Nanobody edits against a YCII-related domain protein

The starting design was a nanobody modelled against a YCII-related domain-containing protein from Acidobacteriaceae. Its CDR3 lay across helices and loops of the target, with CDR2 alongside. All structures and binding effects here are computed predictions, not laboratory findings.

Target: MPPTRPRAENIPRNLKPYFIALFRAGERWNQTEGAEDLPAQQLTFLRTQFEAGVYRAAGPITDGGPISAMAIIEADSLEAAKSVAAQDPAVVAARLVVEVHTALLPALDAVRAEY

Starting nanobody: QVQLVESGGGSVQAGGSLRLSCAASGNIRGVLAMGWFRQAPGKEREGVAALIAGGGQTYYADSVKGRFTVSLDNAKNTVYLQMNSLKPEDTALYYCAADARWPALFGLIPSAYDYWGQGTQVTVSA

Computed backbone of the complex, before any changes:
Amino acid sequence: MPPTRPRAENIPRNLKPYFIALFRAGERWNQTEGAEDLPAQQLTFLRTQFEAGVYRAAGPITDGGPISAMAIIEADSLEAAKSVAAQDPAVVAARLVVEVHTALLPALDAVRAEY
Amino acid sequence: QVQLVESGGGSVQAGGSLRLSCAASGNIRGVLAMGWFRQAPGKEREGVAALIAGGGQTYYADSVKGRFTVSLDNAKNTVYLQMNSLKPEDTALYYCAADARWPALFGLIPSAYDYWGQGTQVTVSA
């Protein structure tokens, strides 16, 4: 009898669960009132999440499309990933809106991007 | 260190047009965004328009949408602000700024920008 999955051996075996956050402009994207501290607050937030191993990558999307930034999140569940992304100061201020998606990726400790 | 030099300011009657230029020089390889800000006497500095280098996102204050256009000439390392249908309330000292961090998130917030020019005056008479 043939193997039940004869082509499974070509599938990478090192995929791990991650979550992909996509950020779009929110209702207050251009609002500058009360926003002077947001760049520093978000940088602190990002540094905290990178140091905790929760954000594995993050950065702006620069192609002129509707998505302004992305992050790759390692978390125990979709709800945990959504909760962390929602704490971003720019999201709290309604400057950004975030959506979070499930993904499988090779382990990112093999990726050489630094932030 | 990045140096920014604005030019193109002047006096014009309401309804007129001006084009501002901002020439960037120095260590410009890390600059991801450039923007225009303005300050009228007695008012806070406010964001006018910004763009992400490399053909990315542009941002405009609501008060200038449809009237002003920001653009970049990469060959000359120069950002432009085309100002059409000028109004007396556009009167201000206009500053060019350059950002080295996270520009897609904070395009019109002054504190996101590390480098600033000296300013060029725009005066719009009724």
């Amino acid at each position: 009898m043939p193997p039940t999955r004869p082509r499974a051996e070509n599938i990478p075996r090192n995929l791990k669960p991650y979550f992909i956050a996509l950020f779009r402009a929110g209702e207050r994207w251009n609002q500058t009132e009360g926003a002077e501290d947001l760049p520093a607050q978000q940088l602190t937030f990002l540094r905290t999440q990178f140091e905790a191993g929760v954000y594995r990558a993050a950065g702006p999307i620069t192609d002129g499309g509707p998505i302004s930034a992305m992050a790759i999140i390692e978390a125990d569940s979709l709800e945990a990933a959504k909760s962390v992304a929602a704490q971003d100061p720019a999201v709290v201020a309604a400057r950004l809106v975030v959506e979070v998606h499930t993904a499988l990726l090779p382990a990112l400790d093999a990726v050489r991007a630094e932030y | 260190q990045v140096q920014l030099v604005e030019s193109g300011g002047g006096s014009v009657q309401a309804g007129g047009s001006l084009r501002l230029s901002c020439a960037a020089s120095g260590n410009i390889r890390g600059v991801l965004a450039m923007g225009w800000f303005r300050q009228a006497p007695g008012k806070e500095r406010e964001g006018v328009a910004a763009l992400i280098a490399g053909g990315g996102q542009t941002y405009y204050a609501d008060s200038v949408k449809g009237r002003f256009t920001v653009s970049l000439d990469n060959a000359k390392n120069t950002v432009y602000l085309q100002m059409n249908s000028l109004k007396p309330e556009d009167t201000a000292l206009y500053y060019c700024a350059a950002d080295a961090r996270w520009p897609a998130l904070f395009g019109l917030i002054p504190s996101a920008y590390d480098y600033w020019g000296q300013g060029t005056q725009v005066t719009v008479s009724a």

Numbering runs sequentially along each chain, without an antibody scheme. In CDR3, Trp102 packed on the target's Leu46 and Ala58 to Pro60, Phe106 on its Leu38, Pro39, Gln42 and Arg95, and Ser111 on its Glu36. Each round edited the parent sequence, meaning the best nanobody so far.

1. Gly56 to Glu in CDR2, with Ala104 to Ser and Ile109 to Lys in CDR3, decreased predicted affinity sharply. No reliable pose emerged. Ile109 had packed on target Ala35, Pro39 and Arg95, so lysine may have brought like charges together, although any of the edits could have been responsible.

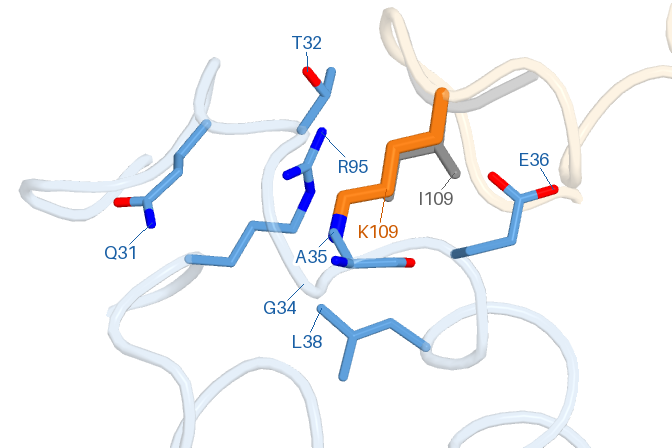
Ile109 to Lys, laid onto the earlier pose near target Ala35, Glu36 and Arg95, with the old side chain gray, the new one orange and the target blue. Here and below, any dashes link polar atoms that lie close in one sampled model; some don't hold up in repeat predictions, and the text doesn't count them.

2. Ile52 to Leu in CDR2 left predicted affinity about the same. Isoleucine had packed on target Thr62, whereas leucine only brushed target Ile61, suggesting that this contact mattered little. The parent sequence stayed.

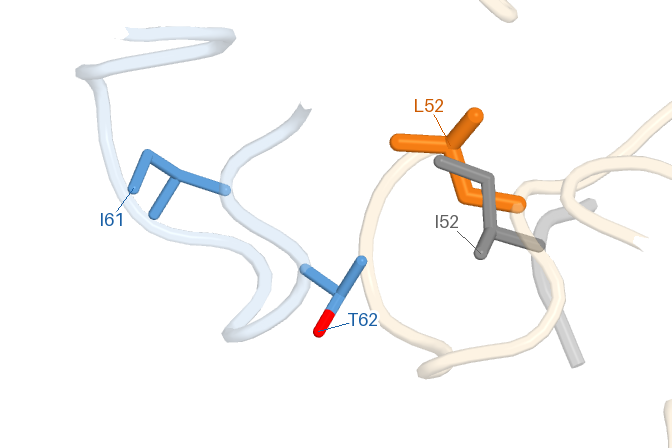
Ile52 to Leu beside target Ile61 and Thr62.

3. With Gln57 to Tyr, Leu105 to Phe and Leu108 to Tyr, predicted affinity decreased, and the pose became uncertain. Leu105 had packed on target Leu96 and hydrogen-bonded through its backbone to Arg95, while the other two had only grazed the surface. The new rings may have been too bulky, and none was kept.

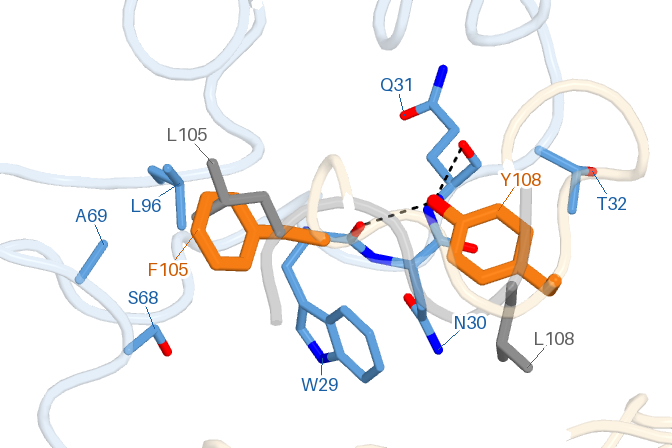
Leu105 to Phe and Leu108 to Tyr near target Trp29, Thr32, Ser68 and Leu96.

4. Gly54 to Val, Gln57 to Val and Phe106 to Tyr together increased predicted affinity. Val54 gained a backbone hydrogen bond to target Thr62, and Val57 packed on Thr62 and Gly64, which glutamine had merely skimmed. Tyr106 kept the old ring's contacts and added a hydrogen bond to target Gln42, as its hydroxyl allows. The credit could not be divided, and all three entered the parent sequence.

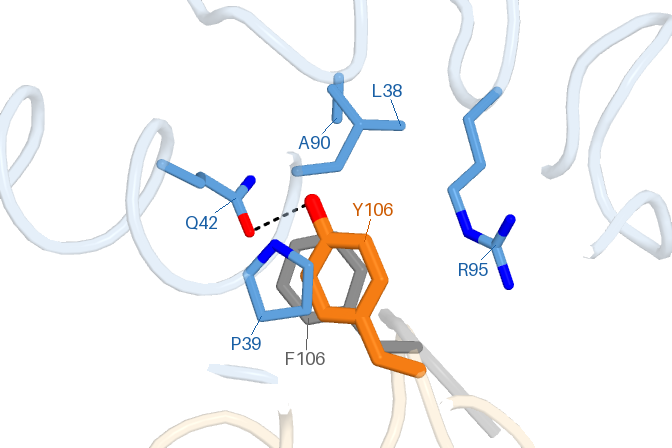
Phe106 to Tyr among target Leu38, Pro39, Gln42 and Arg95.

5. Val57 to Leu and Tyr106 to Asn brought a decrease in predicted affinity. Leu57 held target Thr62 but lost Gly64. Asn106 left the tyrosine's site for target Trp29, perhaps because it was too short to reach Gln42, and the nanobody's Leu105 lost its backbone bond to Arg95. Both edits were dropped.

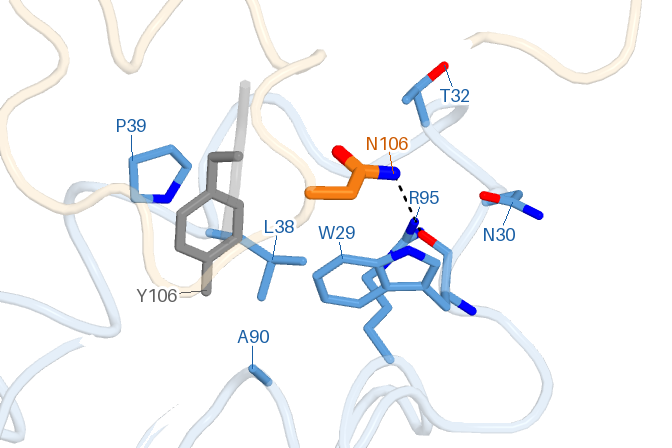
Tyr106 to Asn with target Trp29, Leu38, Pro39 and Arg95.

6. After Val54 to Ile and Leu105 to Lys, predicted affinity decreased steeply. No dependable pose remained, and the pair was discarded. Leu105 had lain against target Trp29, Ser68, Ala69 and Leu96, a mostly nonpolar patch that would plausibly resist a charge, though Ile54 may have contributed.

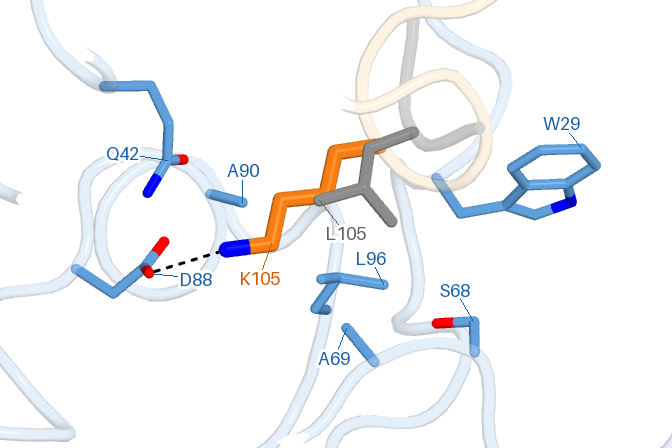
Leu105 to Lys near target Trp29, Ser68, Ala69 and Leu96.

7. Pro110 to Ala in CDR3 made no real difference to predicted affinity. Both residues made only glancing contact with target Glu36, so the proline ring seemed dispensable. The parent sequence was unchanged.

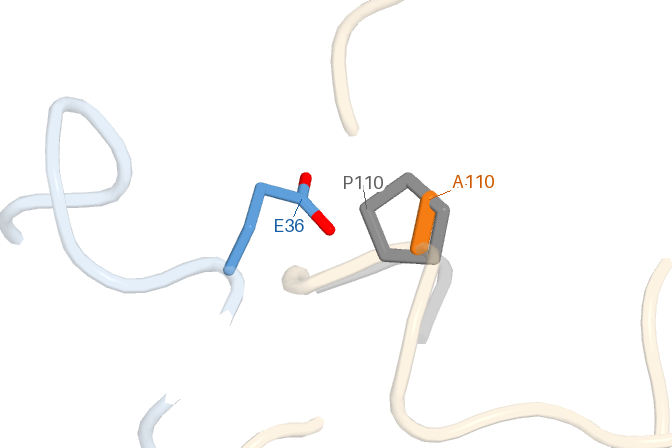
Pro110 to Ala next to target Glu36.

8. Tyr106 to Trp decreased predicted affinity. Tryptophan retained the tyrosine's partners, still hydrogen-bonded to target Gln42 and even reached Ala90, so the contacts did not explain the loss. The larger ring may have fitted with some strain. Tyrosine stayed.

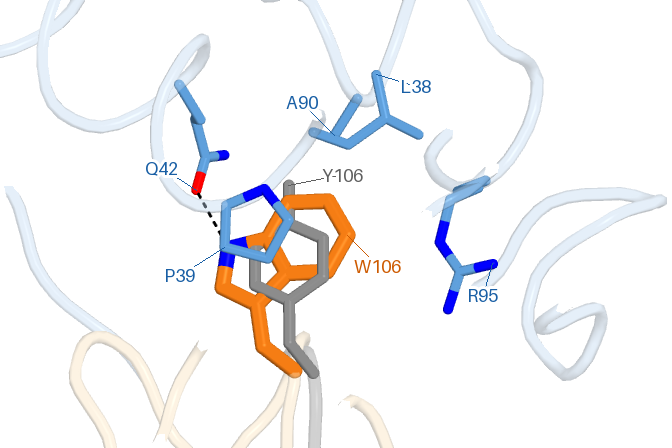
Tyr106 to Trp among target Leu38, Pro39, Gln42, Ala90 and Arg95.

9. For Tyr106 to Gln, predicted affinity held roughly level. Glutamine gave up packing on target Leu38, Gln42 and Arg95, but kept Pro39 and the hydrogen bond to Gln42. A ring thus appeared optional if a polar group could reach Gln42 without excess bulk. With no gain, the edit was not adopted.

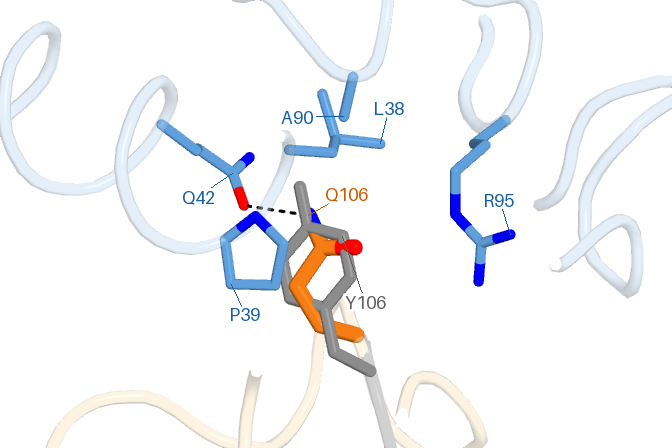
Tyr106 to Gln with target Pro39 and Gln42.

10. Gly56 to Asn, Leu108 to Gln and Ser111 to Gly resulted in decreased predicted affinity, with no trustworthy pose. The first two positions had been only lightly engaged, whereas Ser111 had packed on target Glu36 and hydrogen-bonded to its backbone. Removing the serine was one possible cause, and the whole set was left behind.

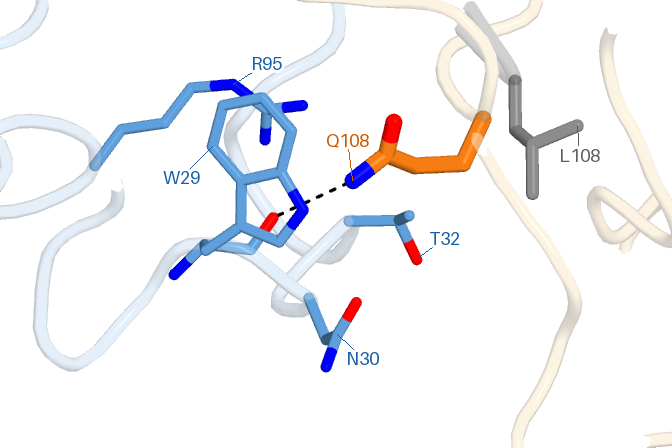
Leu108 to Gln near target Trp29, Asn30, Thr32 and Arg95.

11. Trp102 to Ile and Ala112 to Met caused a large decrease in predicted affinity. The complex could not be modelled confidently. Trp102 had spanned target Gln42, Leu43, Leu46 and Ala58 to Pro60, a surface probably too broad for isoleucine. Methionine might also have crowded target Pro39, where alanine had rested. Neither was retained.

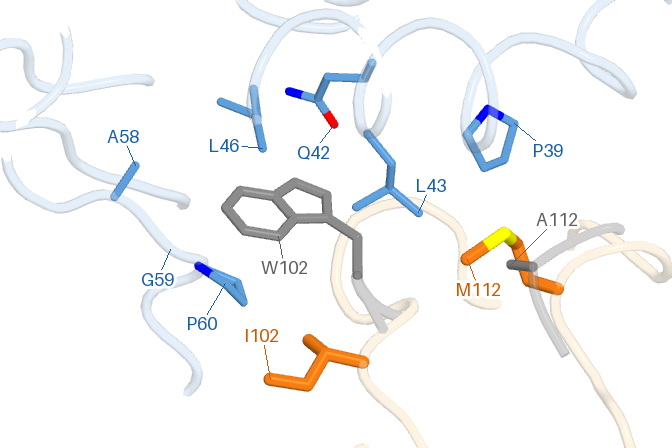
Trp102 to Ile and Ala112 to Met beside target Pro39, Leu43, Leu46 and Pro60.

12. With Gly107 to Pro and Pro110 to Lys, predicted affinity increased. Lys110 packed on target Glu36 and formed a salt bridge with it, while the nanobody's Ile109 and Ser111 also gained contacts there. Pro107 only grazed target Arg95, but may have stiffened CDR3 where glycine had left it flexible. Both were carried forward, their separate shares unknown.

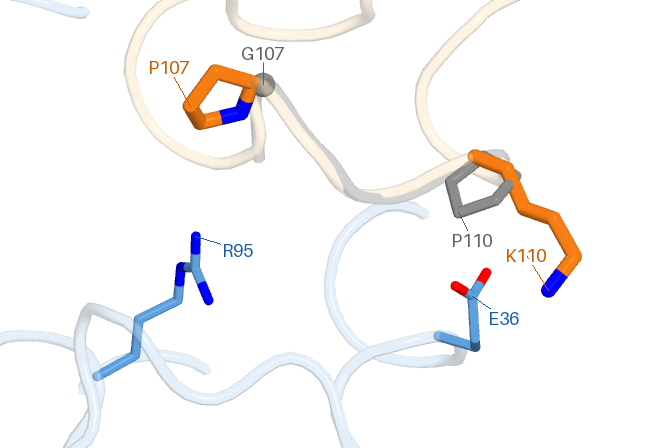
Pro110 to Lys and Gly107 to Pro with target Glu36 and Arg95.

13. Gly55 to Ser and Pro103 to Ala produced an increase in predicted affinity. Ser55 hydrogen-bonded to the backbone of target Thr62, while Val54 lost its own bond to that residue. Ala103 made no lasting contact, but Leu105 now packed on target Pro60 and left Leu96, suggesting that CDR3 had resettled. The pair joined the parent sequence.

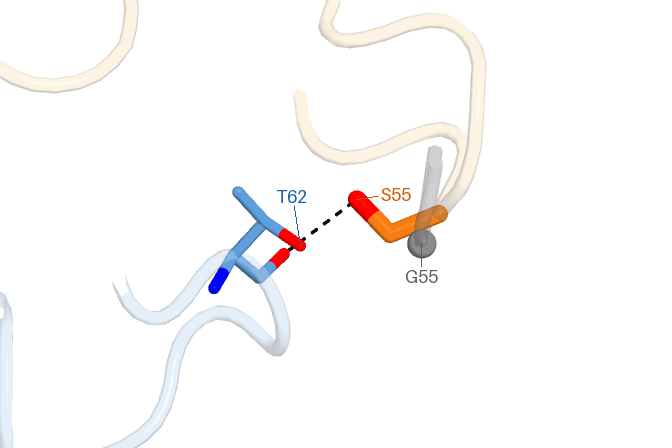
Gly55 to Ser beside target Thr62.

14. Ala104 to Ile increased predicted affinity on its own and was kept. Alanine had packed only on target Pro60, and isoleucine extended to Thr62, probably filling spare room with nonpolar bulk. Around it, the nanobody's Leu32 met target Thr62, Val54 met Asp63, and Trp102 hydrogen-bonded to Gln42. Some CDR2 contacts disappeared, including the Ser55 hydrogen bond.

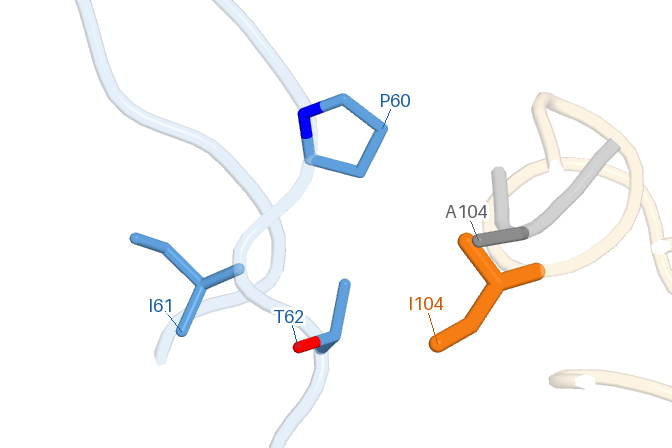
Ala104 to Ile against target Pro60, Ile61 and Thr62.

15. Leu105 to Ile with Tyr106 to Gln decreased predicted affinity greatly, leaving no convincing pose. Leu105 had fitted against target Pro60, Ser68 and Ala69. Since Gln106 had been tolerated in an earlier parent sequence, suspicion fell on isoleucine's branching close to the backbone, although the combination could have been at fault. Both were rejected.

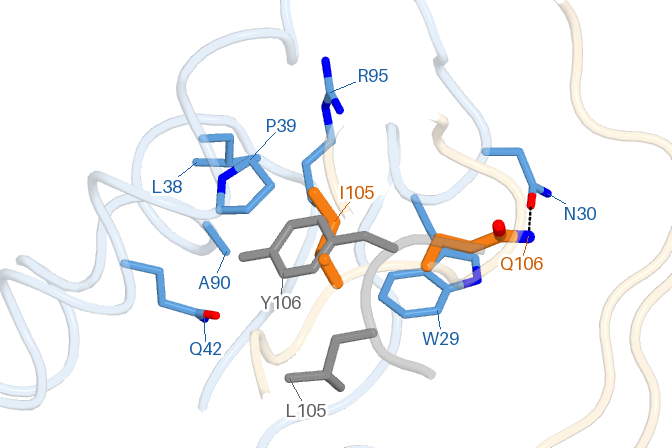
Leu105 to Ile and Tyr106 to Gln near target Trp29, Pro39, Gln42 and Arg95.

16. Following Pro107 to Met and Ser111 to Gln, predicted affinity decreased. Met107 lost the packing that proline had by then made on target Trp29. Gln111 still touched target Glu36 but lacked serine's hydrogen bonds, and the Lys110 salt bridge vanished too. The longer side chains may have displaced this stretch of CDR3, and neither was kept.

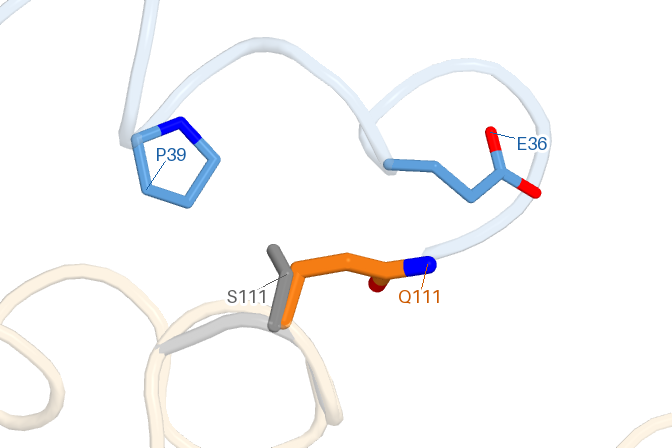
Ser111 to Gln near target Glu36 and Pro39.

17. Tyr106 to Phe and Pro107 to Gly, both reversions, led to a large decrease in predicted affinity. Phenylalanine filled the same site but could not hydrogen-bond to target Gln42, and Trp102 lost its bond there as well. Glycine gave up target Trp29 and presumably loosened the loop. The two effects were not separated, and the parent sequence stood.

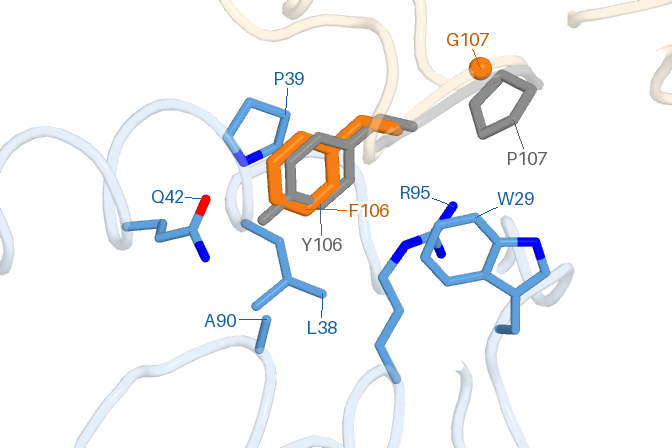
Tyr106 to Phe and Pro107 to Gly with target Trp29, Pro39, Gln42 and Arg95.

The best design came from round 14, with a confidently modelled interface and a large increase in predicted affinity over the start. It carried the new residues Val54, Ser55, Val57, Ala103, Ile104, Tyr106, Pro107 and Lys110.

Final nanobody: QVQLVESGGGSVQAGGSLRLSCAASGNIRGVLAMGWFRQAPGKEREGVAALIAVSGVTYYADSVKGRFTVSLDNAKNTVYLQMNSLKPEDTALYYCAADARWAILYPLIKSAYDYWGQGTQVTVSA

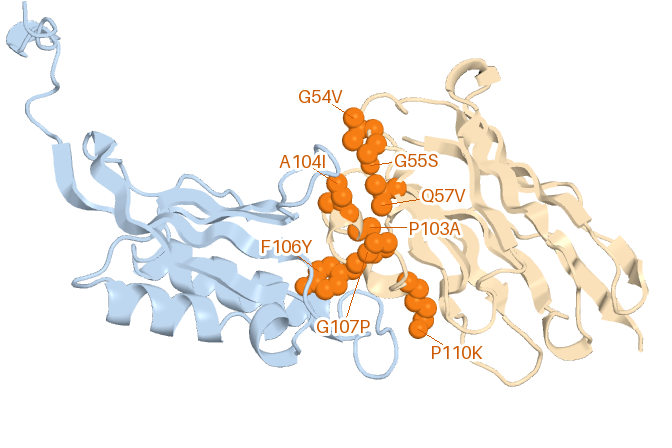
The final complex, with the target pale blue, the nanobody pale orange and the changed side chains as orange spheres.

For this target, the predictions favored an interface carried by CDR3, with a nonpolar core of Trp102 on target Leu43, Leu46 and Pro60, Ile104 on Pro60 and Thr62, and Leu105 on Pro60, Ser68 and Ala69. Position 106 did best with a hydrogen-bonding partner for target Gln42, either tyrosine or, in one background, glutamine. Pro107 covered target Trp29, while Ile109, positively charged Lys110 and small, polar Ser111 gathered around target Glu36. Compact CDR2 side chains suited the target's Thr62 to Gly64 loop.

The predictions argued against tryptophan at 106. Less certainly, because these edits came in groups, they also disfavored shrinking Trp102, replacing Leu105, Pro107 or Ser111, putting a charge at 109, and using asparagine or phenylalanine at 106.